# Designing a nanobody against a DUF4911 domain-containing protein

The target is a DUF4911 domain-containing protein from Bdellovibrionota: MSATDYKTQLWHLVLRAPKEESAFIYFQLESNEGLAFYSTLDSSLNAEYRDIELHSPISLKPEVEQFLSYLESKISLERIVDEVIEDTAHIKGHQN

The starting nanobody, numbered sequentially along its chain: QVQLQESGGGLVQAGGSLRLSCAASGRTSSILAMGWFRQAPGKEREFVAAVSSSGSKTYNADSVKGRFTISRDNAKNTVSLQMNSLKPEDTAVYYCAALVEGSSGDEFSLYWGQGTQVTVSS

All structures and effects described here are computed predictions, not measurements, and may not reflect real binding.

## CDR3 and CDR2

What's the verdict on E101L/D106G? Unfavourable, with weaker predicted binding. In the starting CDR3, Glu101 forms a salt bridge with the target's Arg50, while Asp106 sits near the target's like-charged Asp42. With both acids gone, no reliable bound arrangement emerges, and we cannot say which change is responsible. The starting nanobody remains the template, the best design so far.

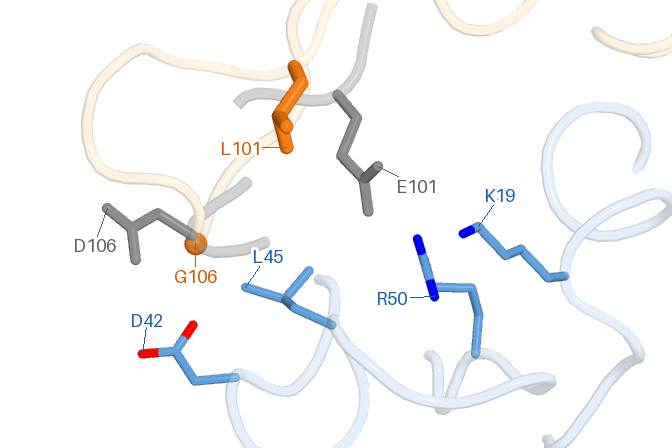
E101L/D106G with the target's Lys19, Asp42, Leu45 and Arg50; old side chains are gray, new ones orange and target residues blue. Only one of the repeated predictions is pictured each time, with dashes for its possible hydrogen bonds; the text counts only contacts that most of the models share.

Should we prioritize S52T? Yes, predicted binding rises. Ser52 in CDR2 touches the target's Glu20 and hydrogen bonds to it. Threonine keeps the touch without the bond, so the contacts offer no clear explanation, though its extra methyl may fill the space better. This design becomes the template.

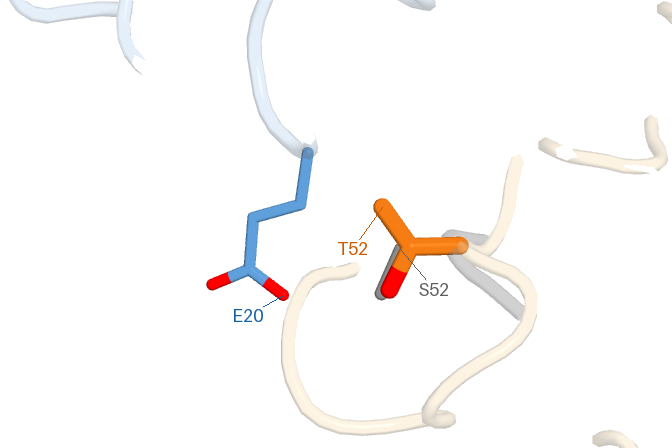
S52T beside the target's Glu20.

Does L99V reduce affinity for the target? No, modelled affinity stays about the same. Leu99 in CDR3 rests on the target's Ala23 and Tyr26; the shorter valine keeps Ala23 and trades Tyr26 for Phe27. One hydrophobic contact seems to substitute for another, and the template keeps leucine.

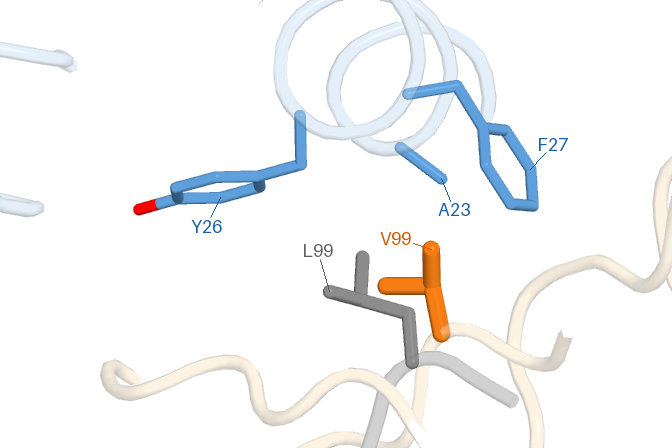
L99V with the target's Ala23, Tyr26 and Phe27.

How do we judge F108H? Neutral, with little change in expected binding. Phe108 in CDR3 lies against the target's Tyr26. Histidine, a smaller and more polar ring, does likewise and also reaches Thr40, to no evident benefit. Phenylalanine stays.

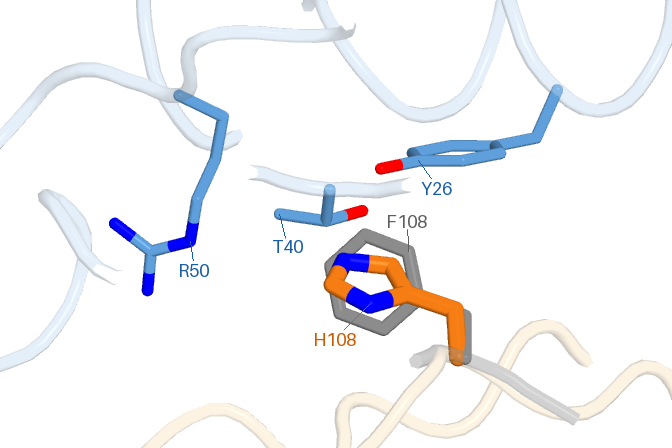
F108H with the target's Tyr26, Thr40 and Arg50.

Is S56R/F108L worth prioritizing? Not particularly; predicted binding holds level. In CDR2, Ser56 hydrogen bonds to the target's Glu20, whereas arginine only grazes it despite the opposite charge. The binder's Thr52 picks up a bond to Glu20, perhaps compensating. Leu108 still meets the target's Tyr26, suggesting that this contact needs no ring. Neither change is kept.

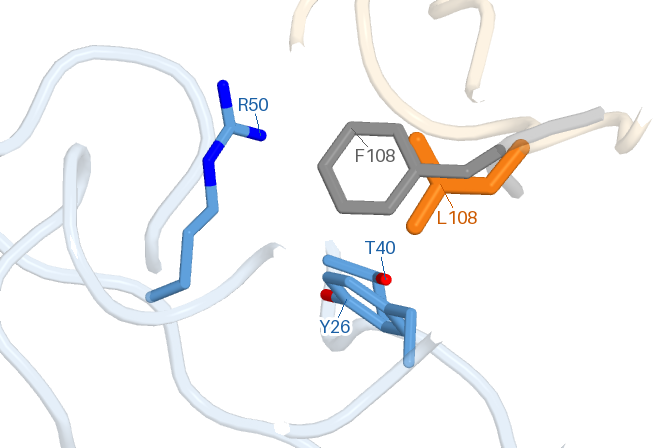
The F108L change with the target's Tyr26, Thr40 and Arg50.

Does E107T lower affinity? No, the prediction leaves it much as it is. Neither glutamate nor threonine at this CDR3 position holds a lasting contact with the target, which probably explains the indifference. The template is unchanged.

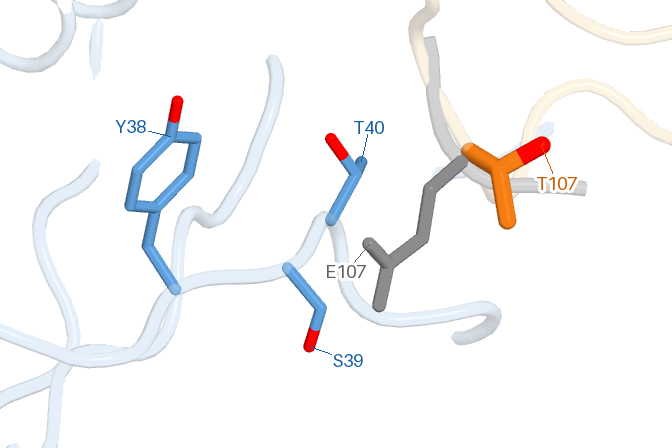
E107T with the target's Tyr38, Ser39 and Thr40.

What's the verdict on T52H? Strongly unfavourable, with much weaker predicted binding. Like threonine, histidine leans on the target's Glu20, and it even adds a hydrogen bond to that residue's backbone. But the binder's Ser56 loses its own bond to Glu20. The ring may be too bulky for the loop to sit as before, and Thr52 stays.

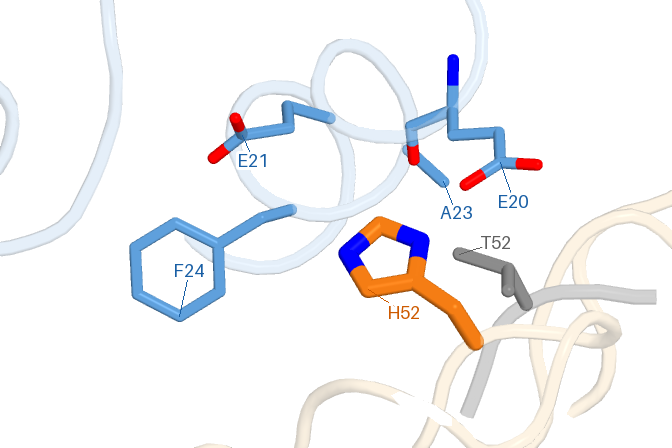
T52H with the target's Glu20, Glu21, Ala23 and Phe24.

Should G105V be a priority? There is no particular reason, as computed binding hardly moves. Gly105 in CDR3 just brushes the target's Leu45, and valine just brushes Asp42. Elsewhere the binder's Leu32 meets the target's Lys19. These contacts appear peripheral, and we keep glycine.

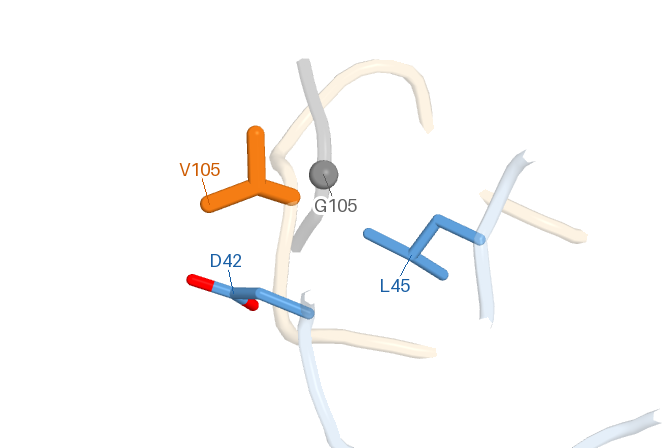
G105V with the target's Asp42 and Leu45.

Does T52R reduce affinity? Yes, it is predicted to. Arginine keeps threonine's contact with the target's Glu20 and bonds to its backbone, without forming a salt bridge. The binder's Ser54 and Ser56 both lose their hydrogen bonds to Glu20, and new contacts with the target's Glu21, Tyr70 and Lys74 apparently fail to compensate. As with histidine, a large side chain seems to displace its neighbours, so threonine remains.

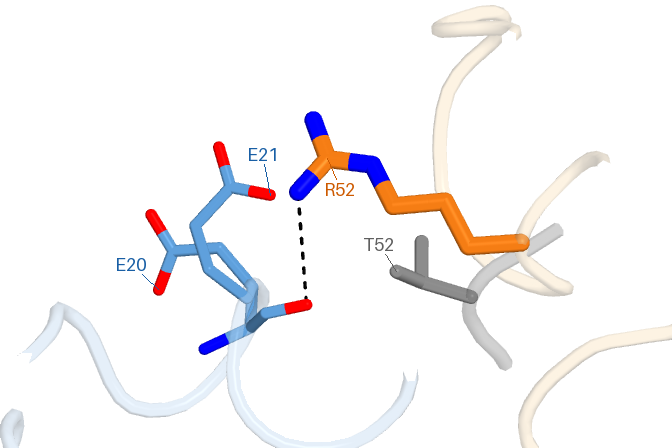
T52R with the target's Glu20 and Glu21.

## The surface around the target's Phe27 and its flanks

What do we make of A97K/L99R? Unfavourable: modelled binding weakens. At the base of CDR3, Ala97 hardly reaches the target's Phe27, while lysine lies against it and forms a salt bridge with Glu30. Arg99 keeps leucine's contacts with the target's Ala23 and Tyr26 and adds Phe27. However, the binder's Leu110 leaves Phe27, and its Asp62 loses a salt bridge to the target's Lys74. Placing charges on a hydrophobic patch may be costly, though we cannot separate the two changes. Both are dropped.

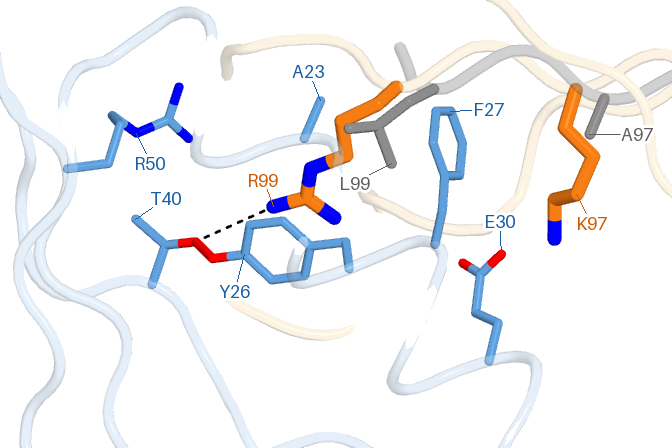
A97K/L99R with the target's Ala23, Tyr26, Phe27, Glu30, Thr40 and Arg50.

Should we prioritize E101Y? No, expected binding falls. Tyrosine gives up Glu101's salt bridge with the target's Arg50 and finds no stable partner. Over in CDR2, Thr52, Ser54 and Ser56 all lose their hold on the target's Glu20, so the cost may reflect a wider shift of the binder as well as the missing charge. Glu101 stays.

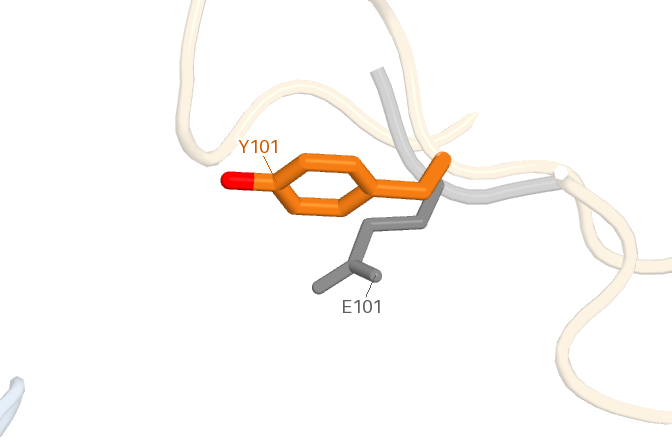
E101Y, with the old binder laid onto the new pose and no target residue close enough to draw.

Does S54R/Y59G cost affinity? Yes, a great deal, according to the prediction. In the template's CDR2, Ser54 hydrogen bonds to the target's Glu20 and Tyr59 covers Phe24 and Ile75. The new design has no dependable placement on the target. Stripping away an aromatic side chain could explain this, but so could crowding by arginine. We keep neither.

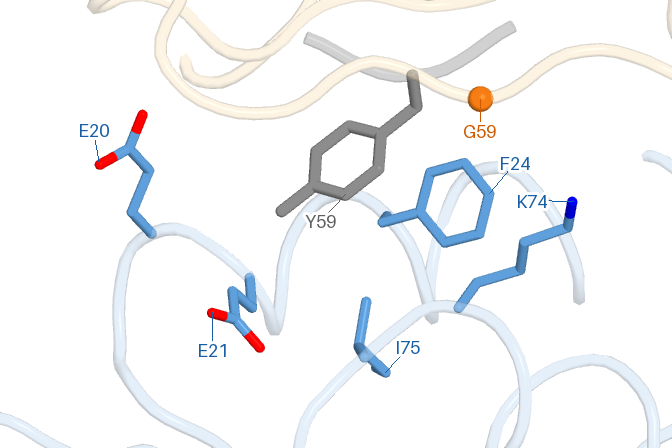
The Y59G change with the target's Glu20, Glu21, Phe24, Lys74 and Ile75.

What's the verdict on K57L/D106R? Favourable: predicted binding improves. Lys57 in CDR2 touches the target's Glu20, and leucine spans both Glu20 and Glu21. Asp106 has no steady partner in the template, whereas arginine forms a salt bridge with the target's Asp42 and lies along Leu45. The binder's Glu101 loses its bridge to Arg50, so that pairing seems dispensable here. The new charge match is a plausible reason for the gain, but the credit belongs to the pair, and both enter the template.

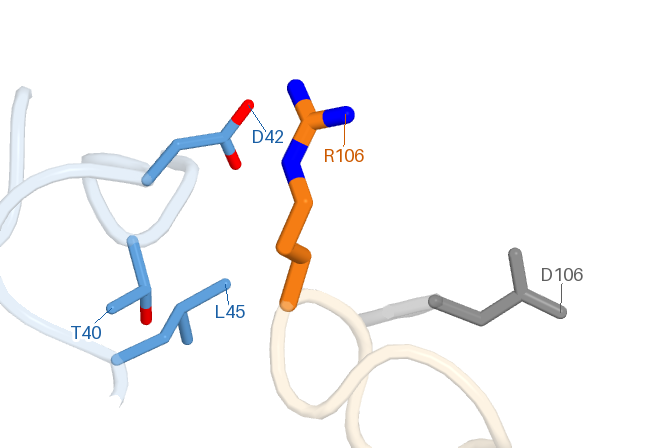
The D106R change with the target's Thr40, Asp42 and Leu45, the old binder laid onto the new pose.

Does L99F deserve priority? No, computed binding falls sharply. Phenylalanine meets the same target residues that leucine does in this template: Ala23, Tyr26 and Phe27. Around it, the binder's Phe37 and Leu110 lose the target's Ser31, and Ala97 loses Phe27, even as Ala33 regains Phe27 and Glu101 regains Arg50. Since the smaller valine is tolerated, the rigid ring may be wedging the surfaces apart. Leu99 stays.

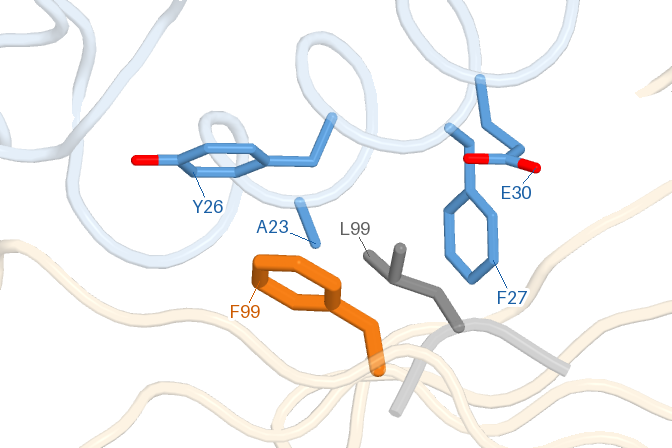
L99F with the target's Ala23, Tyr26, Phe27 and Glu30.

Does R106T reduce affinity? Yes, modelled affinity drops. Threonine still touches the target's Leu45 and adds Thr40, but it cannot replace arginine's salt bridge with Asp42. This single change suggests that the long, positive side chain contributes in its own right, and the template retains it.

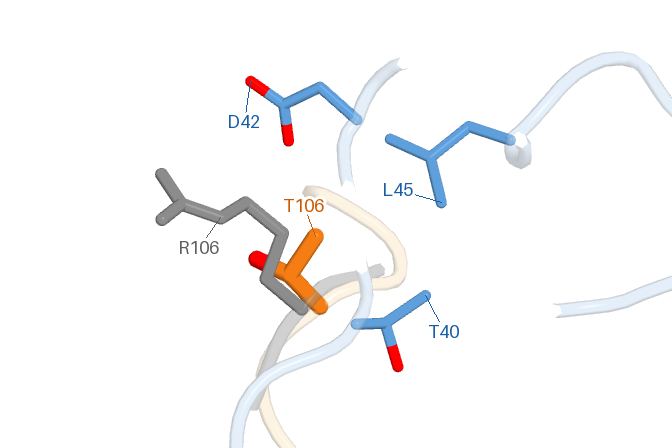
R106T with the target's Thr40, Asp42 and Leu45.

## CDR2, CDR1 and the CDR3 edge

How does Y59R/S109T fare? Unfavourably, with weaker expected binding. Arg59 keeps tyrosine's contact with the target's Phe24 and gives up Ile75, gaining a salt bridge with Glu21 and a hydrogen bond to the Lys74 backbone. In CDR3, Thr109 loses serine's faint touch on the target's Glu30. The binder's Phe47 also leaves Phe24, and Arg106 leaves Leu45. The polar gains may not repay the disturbed hydrophobic packing, although neither change is tested alone. The template stands.

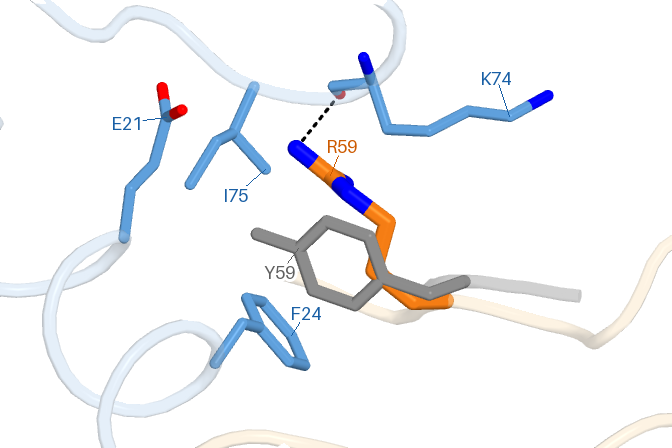
The Y59R change with the target's Glu21, Phe24, Lys74 and Ile75.

Should we prioritize S54T? There is little reason to; predicted binding is about the same. Ser54 hydrogen bonds to the target's Glu20, while threonine makes no lasting contact. That bond alone therefore seems to be worth little. We stay with serine.

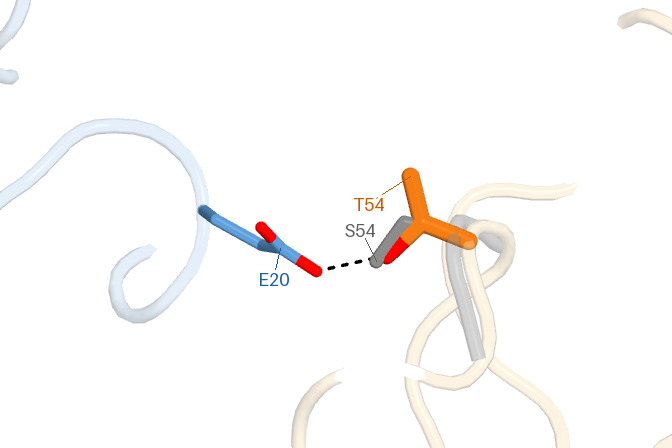
S54T beside the target's Glu20.

Does A33M reduce affinity? No, it is predicted to raise it. Ala33 in CDR1 scarcely reaches the target's Phe27, but methionine settles against Ala23, Phe24 and Phe27. Its flexible, nonpolar chain probably fills space left open against this helix, outweighing the loss of Thr52's contacts with the target's Glu20. Met33 joins the template.

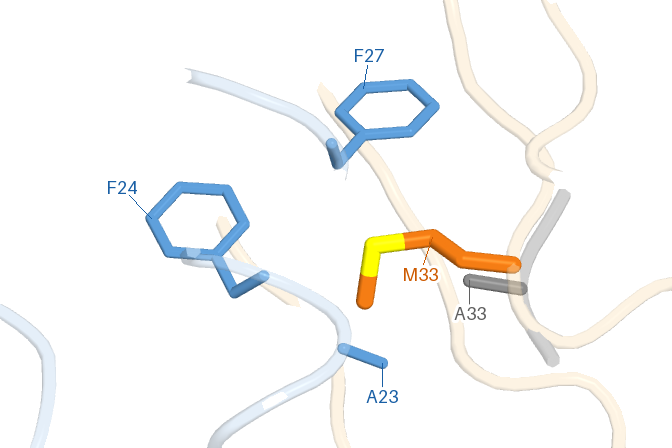
A33M with the target's Ala23, Phe24 and Phe27.

What's the verdict on E107T in this template? Neutral, with computed binding essentially unchanged. Again neither side chain engages the target steadily, and the binder's Phe47 slips off the target's Tyr70 with no evident cost. Glu107 stays.

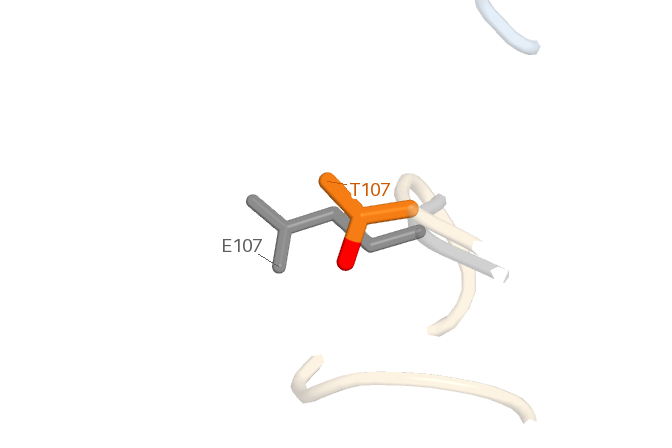
E107T, with no target residue close enough to draw.

## What this target wants from a binder

The best design carries A33M/S52T/K57L/D106R. Its interface is modelled with confidence, and it is predicted to bind far better than the starting nanobody.

Its sequence is: QVQLQESGGGLVQAGGSLRLSCAASGRTSSILMMGWFRQAPGKEREFVAAVTSSGSLTYNADSVKGRFTISRDNAKNTVSLQMNSLKPEDTAVYYCAALVEGSSGREFSLYWGQGTQVTVSS

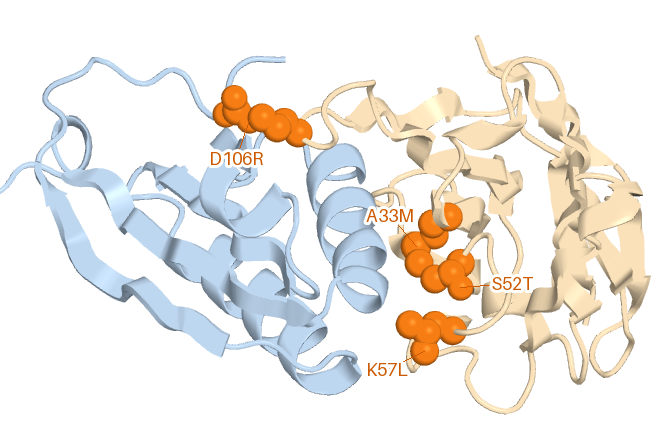
The whole final complex, with the target in pale blue, the binder in pale orange and side chains that differ from the start as orange spheres.

The predictions favour a close hydrophobic fit around the target's Phe27 and its neighbours Ala23, Phe24 and Tyr26. The binder supplies this through Met33, Ala97, Leu99, Leu110 and Ala50, together with framework Phe37 and Phe47, while Tyr59 covers the target's Phe24 and Ile75. Size appears to matter: position 33 gains from methionine, whereas position 99 prefers leucine or valine to phenylalanine. Position 108 is more forgiving in how it meets the target's Tyr26.

Around that core, the predictions favour arginine at binder position 106, facing the target's Asp42, and a compact threonine at 52, near the target's Glu20. Ser56 hydrogen bonds to Glu20, Leu57 lies beside it, though it is tested only together with Arg106, and framework Asp62 pairs with the target's Lys74. The changes tried at binder positions 105 and 107 make little difference.

The models argue against bulky residues at 52, an aromatic ring at 99 and tyrosine in place of Glu101. Less certainly, because the changes come in pairs, they discourage charges at 97 and 99 and giving up Tyr59. On this target, a new hydrogen bond or salt bridge appears to help only when the surrounding fit survives.